Substitutions in a minibinder against Thermotoga diaminopimelate epimerase

The target was diaminopimelate epimerase from Thermotoga.

Target sequence: MCYSANGNTFLIVDNTQKRIPEEKKPDFVRENVGDLDGVIFVELVDGKYFMDYYNRDGSMAAFCGNGARAFSQYLIDRGWIKEKEFTFLSRAGEIKVIVDDSIWVRMPGVSEKKEMKVDGYEGYFVVVGVPHFVMEVKGIDELDVEKLGRDLRYKTGANVDFYEVLPDRLKVRTYERGVERETKACGTGVTSVFVVYRDKTGAKEVKIQVPGGTLFLKEENGEIFLRGDVKRCSEE

Starting binder sequence: MKKVLEVLEEYEKSGKFDYSILYGPGEEDVSDKYYVLDKLEEKPEEFFEKFRKKLEFYKKYVPREYKYLKDFYEKLKEAFENR

Modelled complex:
Amino acid sequence: MCYSANGNTFLIVDNTQKRIPEEKKPDFVRENVGDLDGVIFVELVDGKYFMDYYNRDGSMAAFCGNGARAFSQYLIDRGWIKEKEFTFLSRAGEIKVIVDDSIWVRMPGVSEKKEMKVDGYEGYFVVVGVPHFVMEVKGIDELDVEKLGRDLRYKTGANVDFYEVLPDRLKVRTYERGVERETKACGTGVTSVFVVYRDKTGAKEVKIQVPGGTLFLKEENGEIFLRGDVKRCSEE
Amino acid sequence: MKKVLEVLEEYEKSGKFDYSILYGPGEEDVSDKYYVLDKLEEKPEEFFEKFRKKLEFYKKYVPREYKYLKDFYEKLKEAFENR
Repeated sequence: MCYSANGNTFLIVDNTQKRIPEEKKPDFVRENVGDLDGVIFVELVDGKYFMDYYNRDGSMAAFCGNGARAFSQYLIDRGWIKEKEFTFLSRAGEIKVIVDDSIWVRMPGVSEKKEMKVDGYEGYFVVVGVPHFVMEVKGIDELDVEKLGRDLRYKTGANVDFYEVLPDRLKVRTYERGVERETKACGTGVTSVFVVYRDKTGAKEVKIQVPGGTLFLKEENGEIFLRGDVKRCSEE
Repeated sequence: MKKVLEVLEEYEKSGKFDYSILYGPGEEDVSDKYYVLDKLEEKPEEFFEKFRKKLEFYKKYVPREYKYLKDFYEKLKEAFENR
């Protein structure tokens, strides 16, 4: 079955009966993925669901956040999971999901947060797995993220997240360390922005617009969750 | 830390390595070898403890890749100890 999550497309294959051997999976992917971004095999390992994700070229990856939401929706659609809170496994570890009207995947927690000034710019140094320098701005669409982001990345050693508060959402643009350019989305980046915004405003949920689309962040029971869209692909 | 970087680059070139293996779920957007170096410089004991927990997870749930990941751990640890 085909699922789409924020424009990423996955062929989801029921392999709970072990019909496809591990060594055959790369060839299966290359032969069957077509124009989709990847294949997710649904496995059972020690009585637990395991998301076995493959890129379209047949290579494995440890985690895909869009894939995790697609996988979750598949399990629900098959009637295999009926709980509003559940976990499954991946190569990256155990994934926690909560379900209301939408599917929310747990993000890493915050391990450090402090105010920071860099060349007169005021912001926050936030660690969500990796470090982020988070800065509120005005006129984010006109911001030269490549130039200012590069300078702040050098000076802070962190990813640089700019955000602007709008009436109904935040806009976020991120300059990623290691990539060394603006990217379409950064999961830990939007999480870091949410943490800063939550602490300033008391918000428990926020809509975030990134160049790559729309995401939502919320806090529940001290944990941070992220959702985006997920749907079945159109059938011919 | 040059020896550590060489190990990271060796495994990166193998085509079987994904830096997200070294991180938890939801962290995949930000992995690169220089973040690994930073973690090793800042909190090496914490880094290797997390990696050992990942090995136990792989031994139980991803056994086909356990030996590969264990070999990587041991090479990385040796390189770090001889930095």

All structures and outcomes described here were computed, and a substitution's label reflects the predicted quality of the interface, not a measured affinity.

Design 1. D38L replaced an aspartate in the binder's third helix that formed a salt bridge with target Arg177. Relative to the starting binder, the first parent, this was expected to hurt. Leu38 found no lasting partner, and binder Asp29 lost its hydrogen bond to the backbone of target Gly187. Leucine cannot pair with an arginine's charge, so the likely cost was a polar contact given up with no packing in return. The parent was kept.

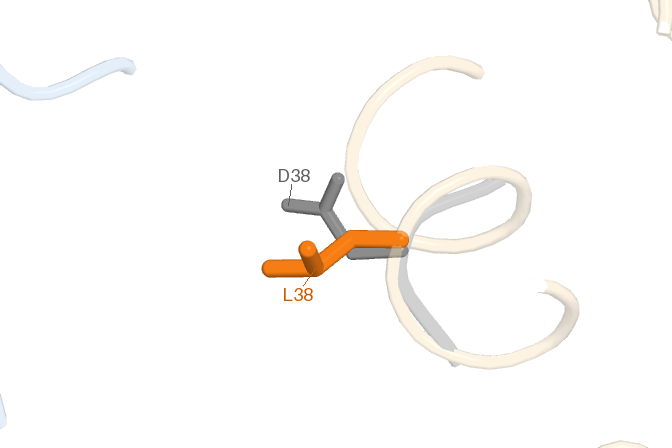
D38L, with the old binder laid onto the new pose and no target residue near enough to draw; in the close-ups, old side chains are gray, new ones orange and target residues blue. Each close-up shows one of several predicted models, with close polar atoms joined by dashes; some don't hold up in repeat predictions, and the text doesn't count them.

Design 2. E27V changed a loop glutamate that lay against target Pro108 and Gly129. The substitution was expected to help greatly, and this design became the parent. Val27 packed against target Thr188, and binder Asp18 picked up target Ala62, while binder Asp29 and Val30 lost their contacts with target Cys186, Gly187 and Val130. This patch of the target is uncharged, so a compact hydrophobic side chain probably suited it better than a carboxylate, which is costly to take out of water without a partner.

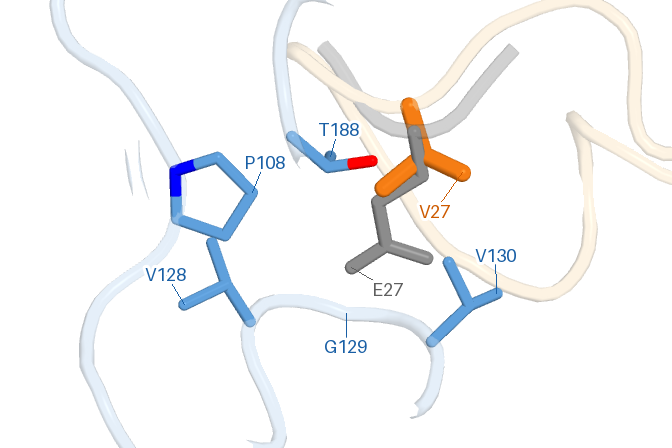
E27V, shown with target Pro108, Val128, Gly129, Val130 and Thr188.

Design 3. D38Y put a tyrosine in place of the binder aspartate that still paired with target Arg177. It was expected to make little difference, and the parent stayed. Tyr38 gave up the salt bridge and only grazed target Glu112. The bridge was therefore dispensable, at least in this parent, which tempers the reading of design 1. The contacts did not explain why tyrosine was tolerated and leucine was not, although the two were tried in different backgrounds.

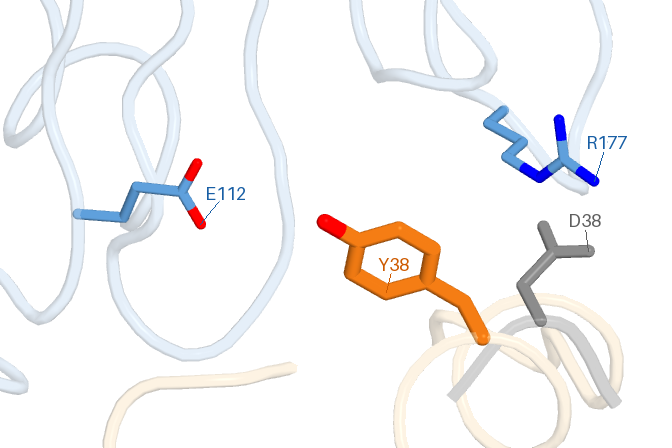
D38Y, shown with target Glu112 and Arg177.

Design 4. F57Y added a hydroxyl to a ring in the binder's fourth helix that rested on target Leu89 and Gly93. No appreciable change was expected, so it was not adopted. Tyr57 preserved the packing and made hydrogen bonds to the backbone of target Ser90 and Gly93. Those bonds may simply have repaid the cost of removing the polar groups from water.

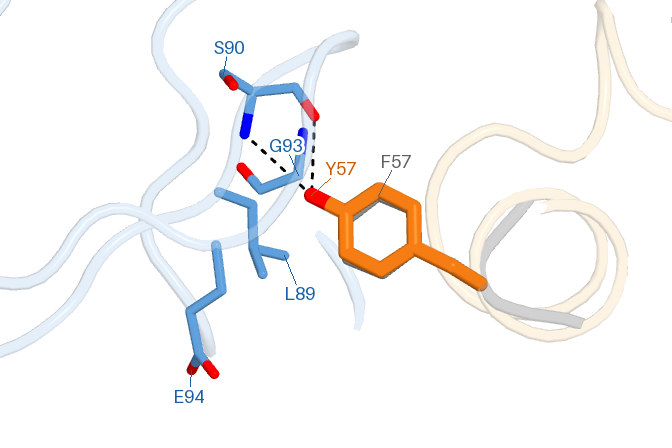
F57Y, shown with target Leu89, Ser90, Gly93 and Glu94.

Design 5. V30N, F57Y and R64Q were made together. In the parent, loop residue Val30 brushed target Val130, Phe57 sat on target Leu89 and Gly93, and loop residue Arg64 packed against target Glu22 and formed salt bridges with it and Asp52. The combination was expected to help, and all three were carried forward. Asn30 hydrogen-bonded to target Glu176 and packed on Val179, Tyr57 repeated its backbone hydrogen bonds, and Gln64 stayed against Glu22 without the salt bridges. Binder Asp18 also reached target Ala61. Since F57Y alone had been neutral, the gain probably involved one or both of the other substitutions, whose effects could not be separated.

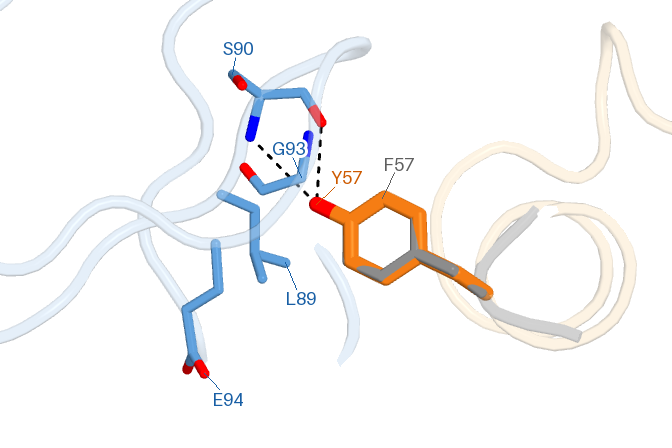
F57Y, one of this design's substitutions, shown with target Leu89, Ser90, Gly93 and Glu94.

Design 6. K39L altered a lysine in the binder's third helix that had no stable target contact, and E65A removed a loop glutamate that formed a salt bridge with target Arg91. Together they were expected to help, and this design became the parent. Leu39 likewise stayed clear of the target, and Ala65 only skimmed Arg91. Binder Asp32 lost its contact with target Gly178, and binder Asp29 came near the like-charged target Glu176. None of this accounted for the gain. An effect on the binder's own conformation was possible, but neither substitution was tested alone.

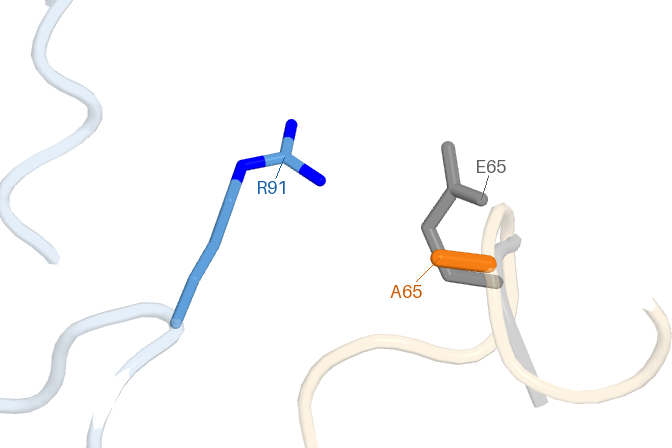
E65A, shown with target Arg91.

Design 7. P25E replaced a loop proline that packed on target Phe63, Ala92 and Gly93, while K54Q changed a fourth-helix lysine that hydrogen-bonded to the backbone of Ala92. The pair was expected to hurt and was dropped. Gln54 kept the hydrogen bond. Glu25 still touched Phe63, but left Ala92 and Gly93 for target Glu94. Losing proline's rigid, nonpolar ring and placing one acid beside another made P25E the likelier cause, though it was not isolated.

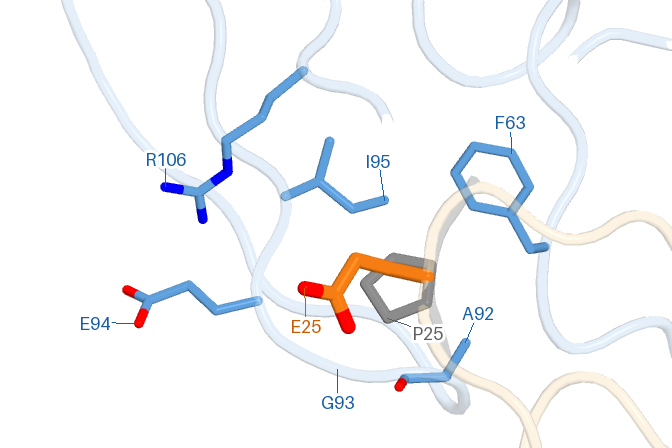
P25E, shown with target Phe63, Ala92, Gly93, Glu94, Ile95 and Arg106.

Design 8. E28Y exchanged a loop glutamate that lay along target Phe63 and Cys64 and hydrogen-bonded to the backbone of Gly65. This too was expected to hurt, leaving the parent in place. Tyr28 made only a glancing contact with Phe63, and the hydrogen bond was gone. A carboxylate is a good acceptor for backbone amides, and the bulky ring apparently could neither fill that role nor stack usefully on Phe63.

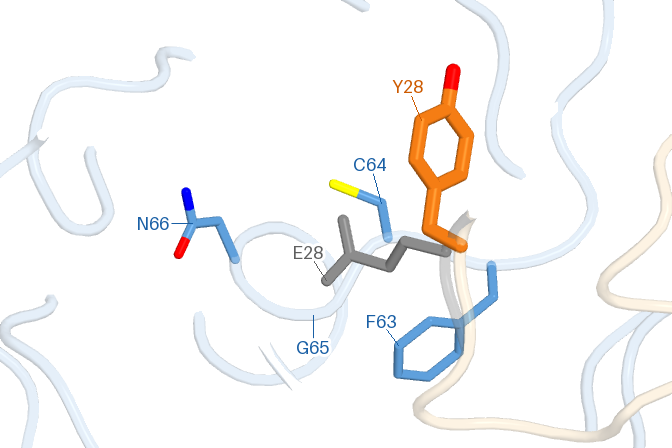
E28Y, shown with target Phe63, Cys64, Gly65 and Asn66.

Design 9. Y57E and K60E put two acids into the binder's fourth helix. Tyr57 had packed on target Leu89 and Gly93 and bonded to the backbone of Ser90 and Gly93, whereas Lys60 had lightly touched target Val45 and Asp46. The changes were expected to hurt, and neither was retained. Glu57 held no steady contact, and Glu60 sat near the like charge of Asp46. Binder Tyr61 lost target Val45 and Lys48, although binder Ile21 gained Arg91. Lost aromatic packing and charge repulsion could each have loosened this helix.

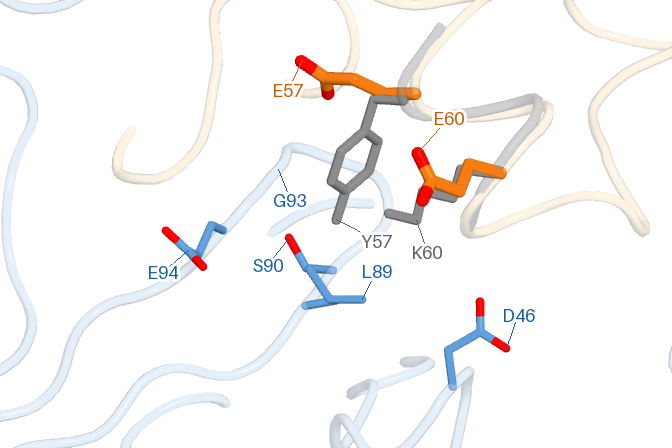
Y57E and K60E, shown with target Asp46, Leu89, Ser90, Gly93 and Glu94.

Design 10. F17N, P25Q and V62S made three nonpolar loop residues polar. Phe17 had grazed target Met60, Pro25 had packed on target Phe63, Ala92 and Gly93, and Val62 had rested on target Phe50. This set was expected to hurt badly and was discarded. Asn17 remained marginal, Gln25 kept only a faint contact with Ala92, and binder Glu28 came off Phe63. Ser62 stayed on Phe50 and added a hydrogen bond to target Arg91, while binder Asp32 shifted from target Arg177 toward the like-charged Glu180. The lost packing around Phe63 again suggested a role for Pro25, but the other substitutions may have shared the blame.

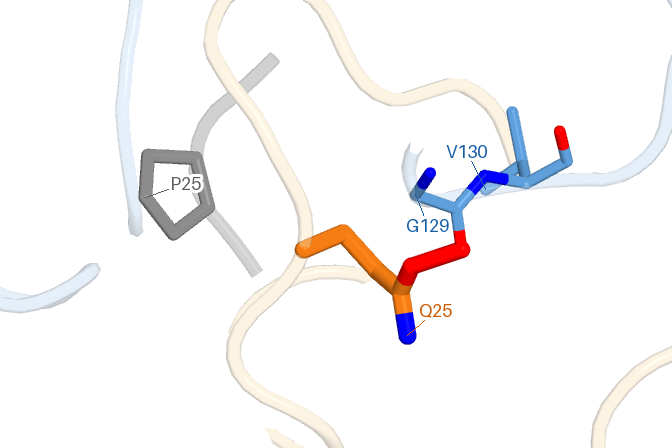
P25Q, with the old binder laid onto the new pose, shown with target Gly129 and Val130.

Design 11. G26Q gave a side chain to a loop glycine that lay in light contact with target Phe63, Met107, Pro108 and Thr188. It was expected to hurt, and the glycine was kept. Gln26 itself packed on Phe63, Met107 and Pro108 and hydrogen-bonded to the backbone of target Arg106. Its neighbors in the binder paid for this, as Val27 lost Thr188 and Glu28 lost Phe63. Glycine's small size or backbone freedom probably allowed the loop to seat properly, which seemed to matter more than the added contacts.

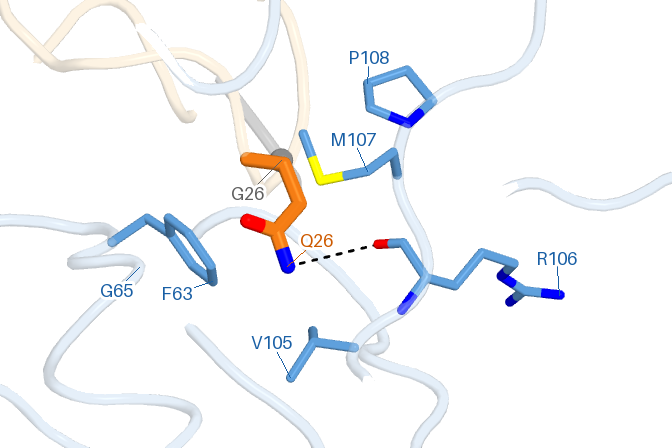
G26Q, shown with target Phe63, Gly65, Val105, Arg106, Met107 and Pro108.

Design 12. K54R swapped one basic residue for another where the binder's fourth helix hydrogen-bonded to the backbone of target Ala92. The swap was expected neither to help nor to hurt, and the parent stood. Arg54 made the same bond, as glutamine had in design 7, suggesting that several long hydrogen-bond donors could reach this site. Binder Asp29 no longer sat near target Glu176, with no evident benefit.

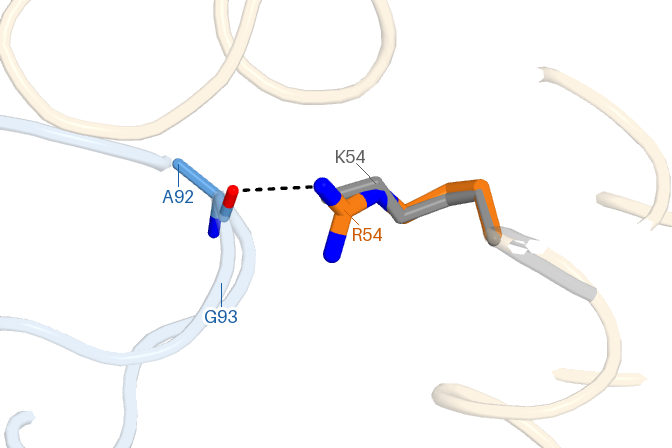
K54R, shown with target Ala92 and Gly93.

Design 13. G24A and D29E each enlarged a binder loop residue by one carbon. Gly24 had just reached target Ala92, and Asp29 had been close to the acidic target Glu176. The two were expected to hurt and were not taken forward. Ala24 packed on target Pro108, and Glu29 hydrogen-bonded to target Asn55 and touched Ala61. However, binder Asp18 lost target Ala62, Pro25 lost Phe63, and Val27 lost Thr188. As with G26Q, new contacts seemed to come at the price of a displaced loop, though either substitution could have been responsible.

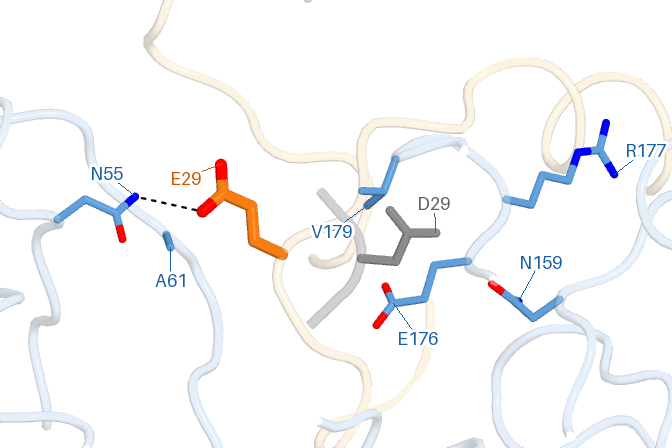
D29E, shown with target Asn55, Ala61, Asn159, Glu176, Arg177 and Val179.

Design 14. V27E, K60F and Q64L were combined. In the parent, Val27 packed on target Gly129, Val130 and Thr188, Lys60 skimmed target Val45 and Asp46, and Gln64 lay against target Glu22 and hydrogen-bonded to it. The design was expected to hurt severely and was set aside. The binder could not be placed on the target with confidence, so no new contacts could be read. Undoing the favorable substitution of design 2 was a plausible cause, but placing hydrophobic residues at positions that had faced target acids may also have contributed.

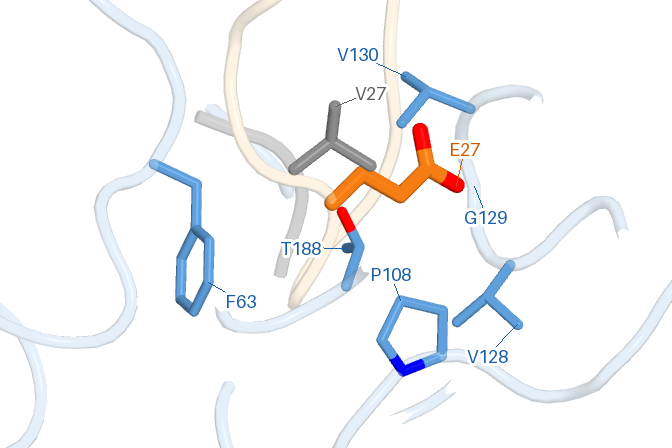
V27E, shown with target Phe63, Pro108, Val128, Gly129, Val130 and Thr188.

Design 15. V27D put a short acid in place of the valine on target Gly129, Val130 and Thr188, and Y35F removed the hydroxyl from a third-helix tyrosine that packed on target Val130 and Pro131. These were expected to hurt greatly, and the parent was retained. Phe35 preserved the ring's packing, whereas Asp27 only brushed Phe63, Val130 and Thr188, and binder Glu28 lost Phe63. Although Y35F was not tested separately, the contacts pointed to position 27, consistent with the poorer showing of glutamate there.

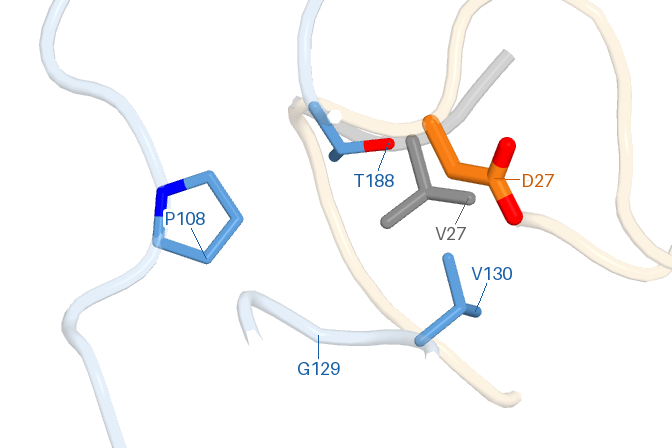
V27D, shown with target Pro108, Gly129, Val130 and Thr188.

The best binder overall was design 6, which carried E27V, V30N, K39L, F57Y, R64Q and E65A. Its interface was predicted with confidence and was expected to be far better than that of the starting binder.

Final binder sequence: MKKVLEVLEEYEKSGKFDYSILYGPGVEDNSDKYYVLDLLEEKPEEFFEKFRKKLEYYKKYVPQAYKYLKDFYEKLKEAFENR

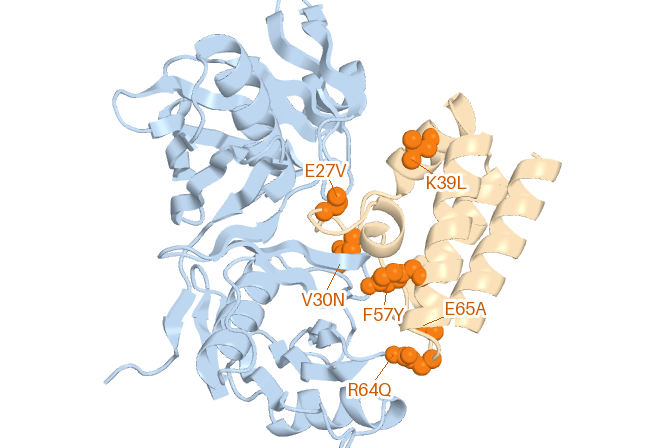
The whole final complex, with the target in pale blue, the binder in pale orange and the side chains that differ from the start as orange spheres.

The predictions favored, above all, a closely seated binder loop from residues 24 to 28. That meant a compact hydrophobic residue, valine, at 27 against target Gly129, Val130 and Thr188, glycine at 26, and glutamate at 28 reaching the backbone of target Gly65. Proline at 25, against target Phe63, and glycine at 24 also appeared preferable, although both were changed only in combination. In the binder's fourth helix, the models supported phenylalanine or tyrosine at 57 over target Leu89, and lysine or arginine at 54 for the backbone of target Ala92. Binder Tyr35, Tyr58, Tyr61 and Val62 supplied further packing, though their individual worth was not established. Salt bridges from binder positions 38, 64 and 65 could be given up in some designs without a net penalty. The predictions argued against acids at 27, probably also at 25, 57 and 60, and against added bulk that gained contacts for one residue while pulling its neighbors off the target.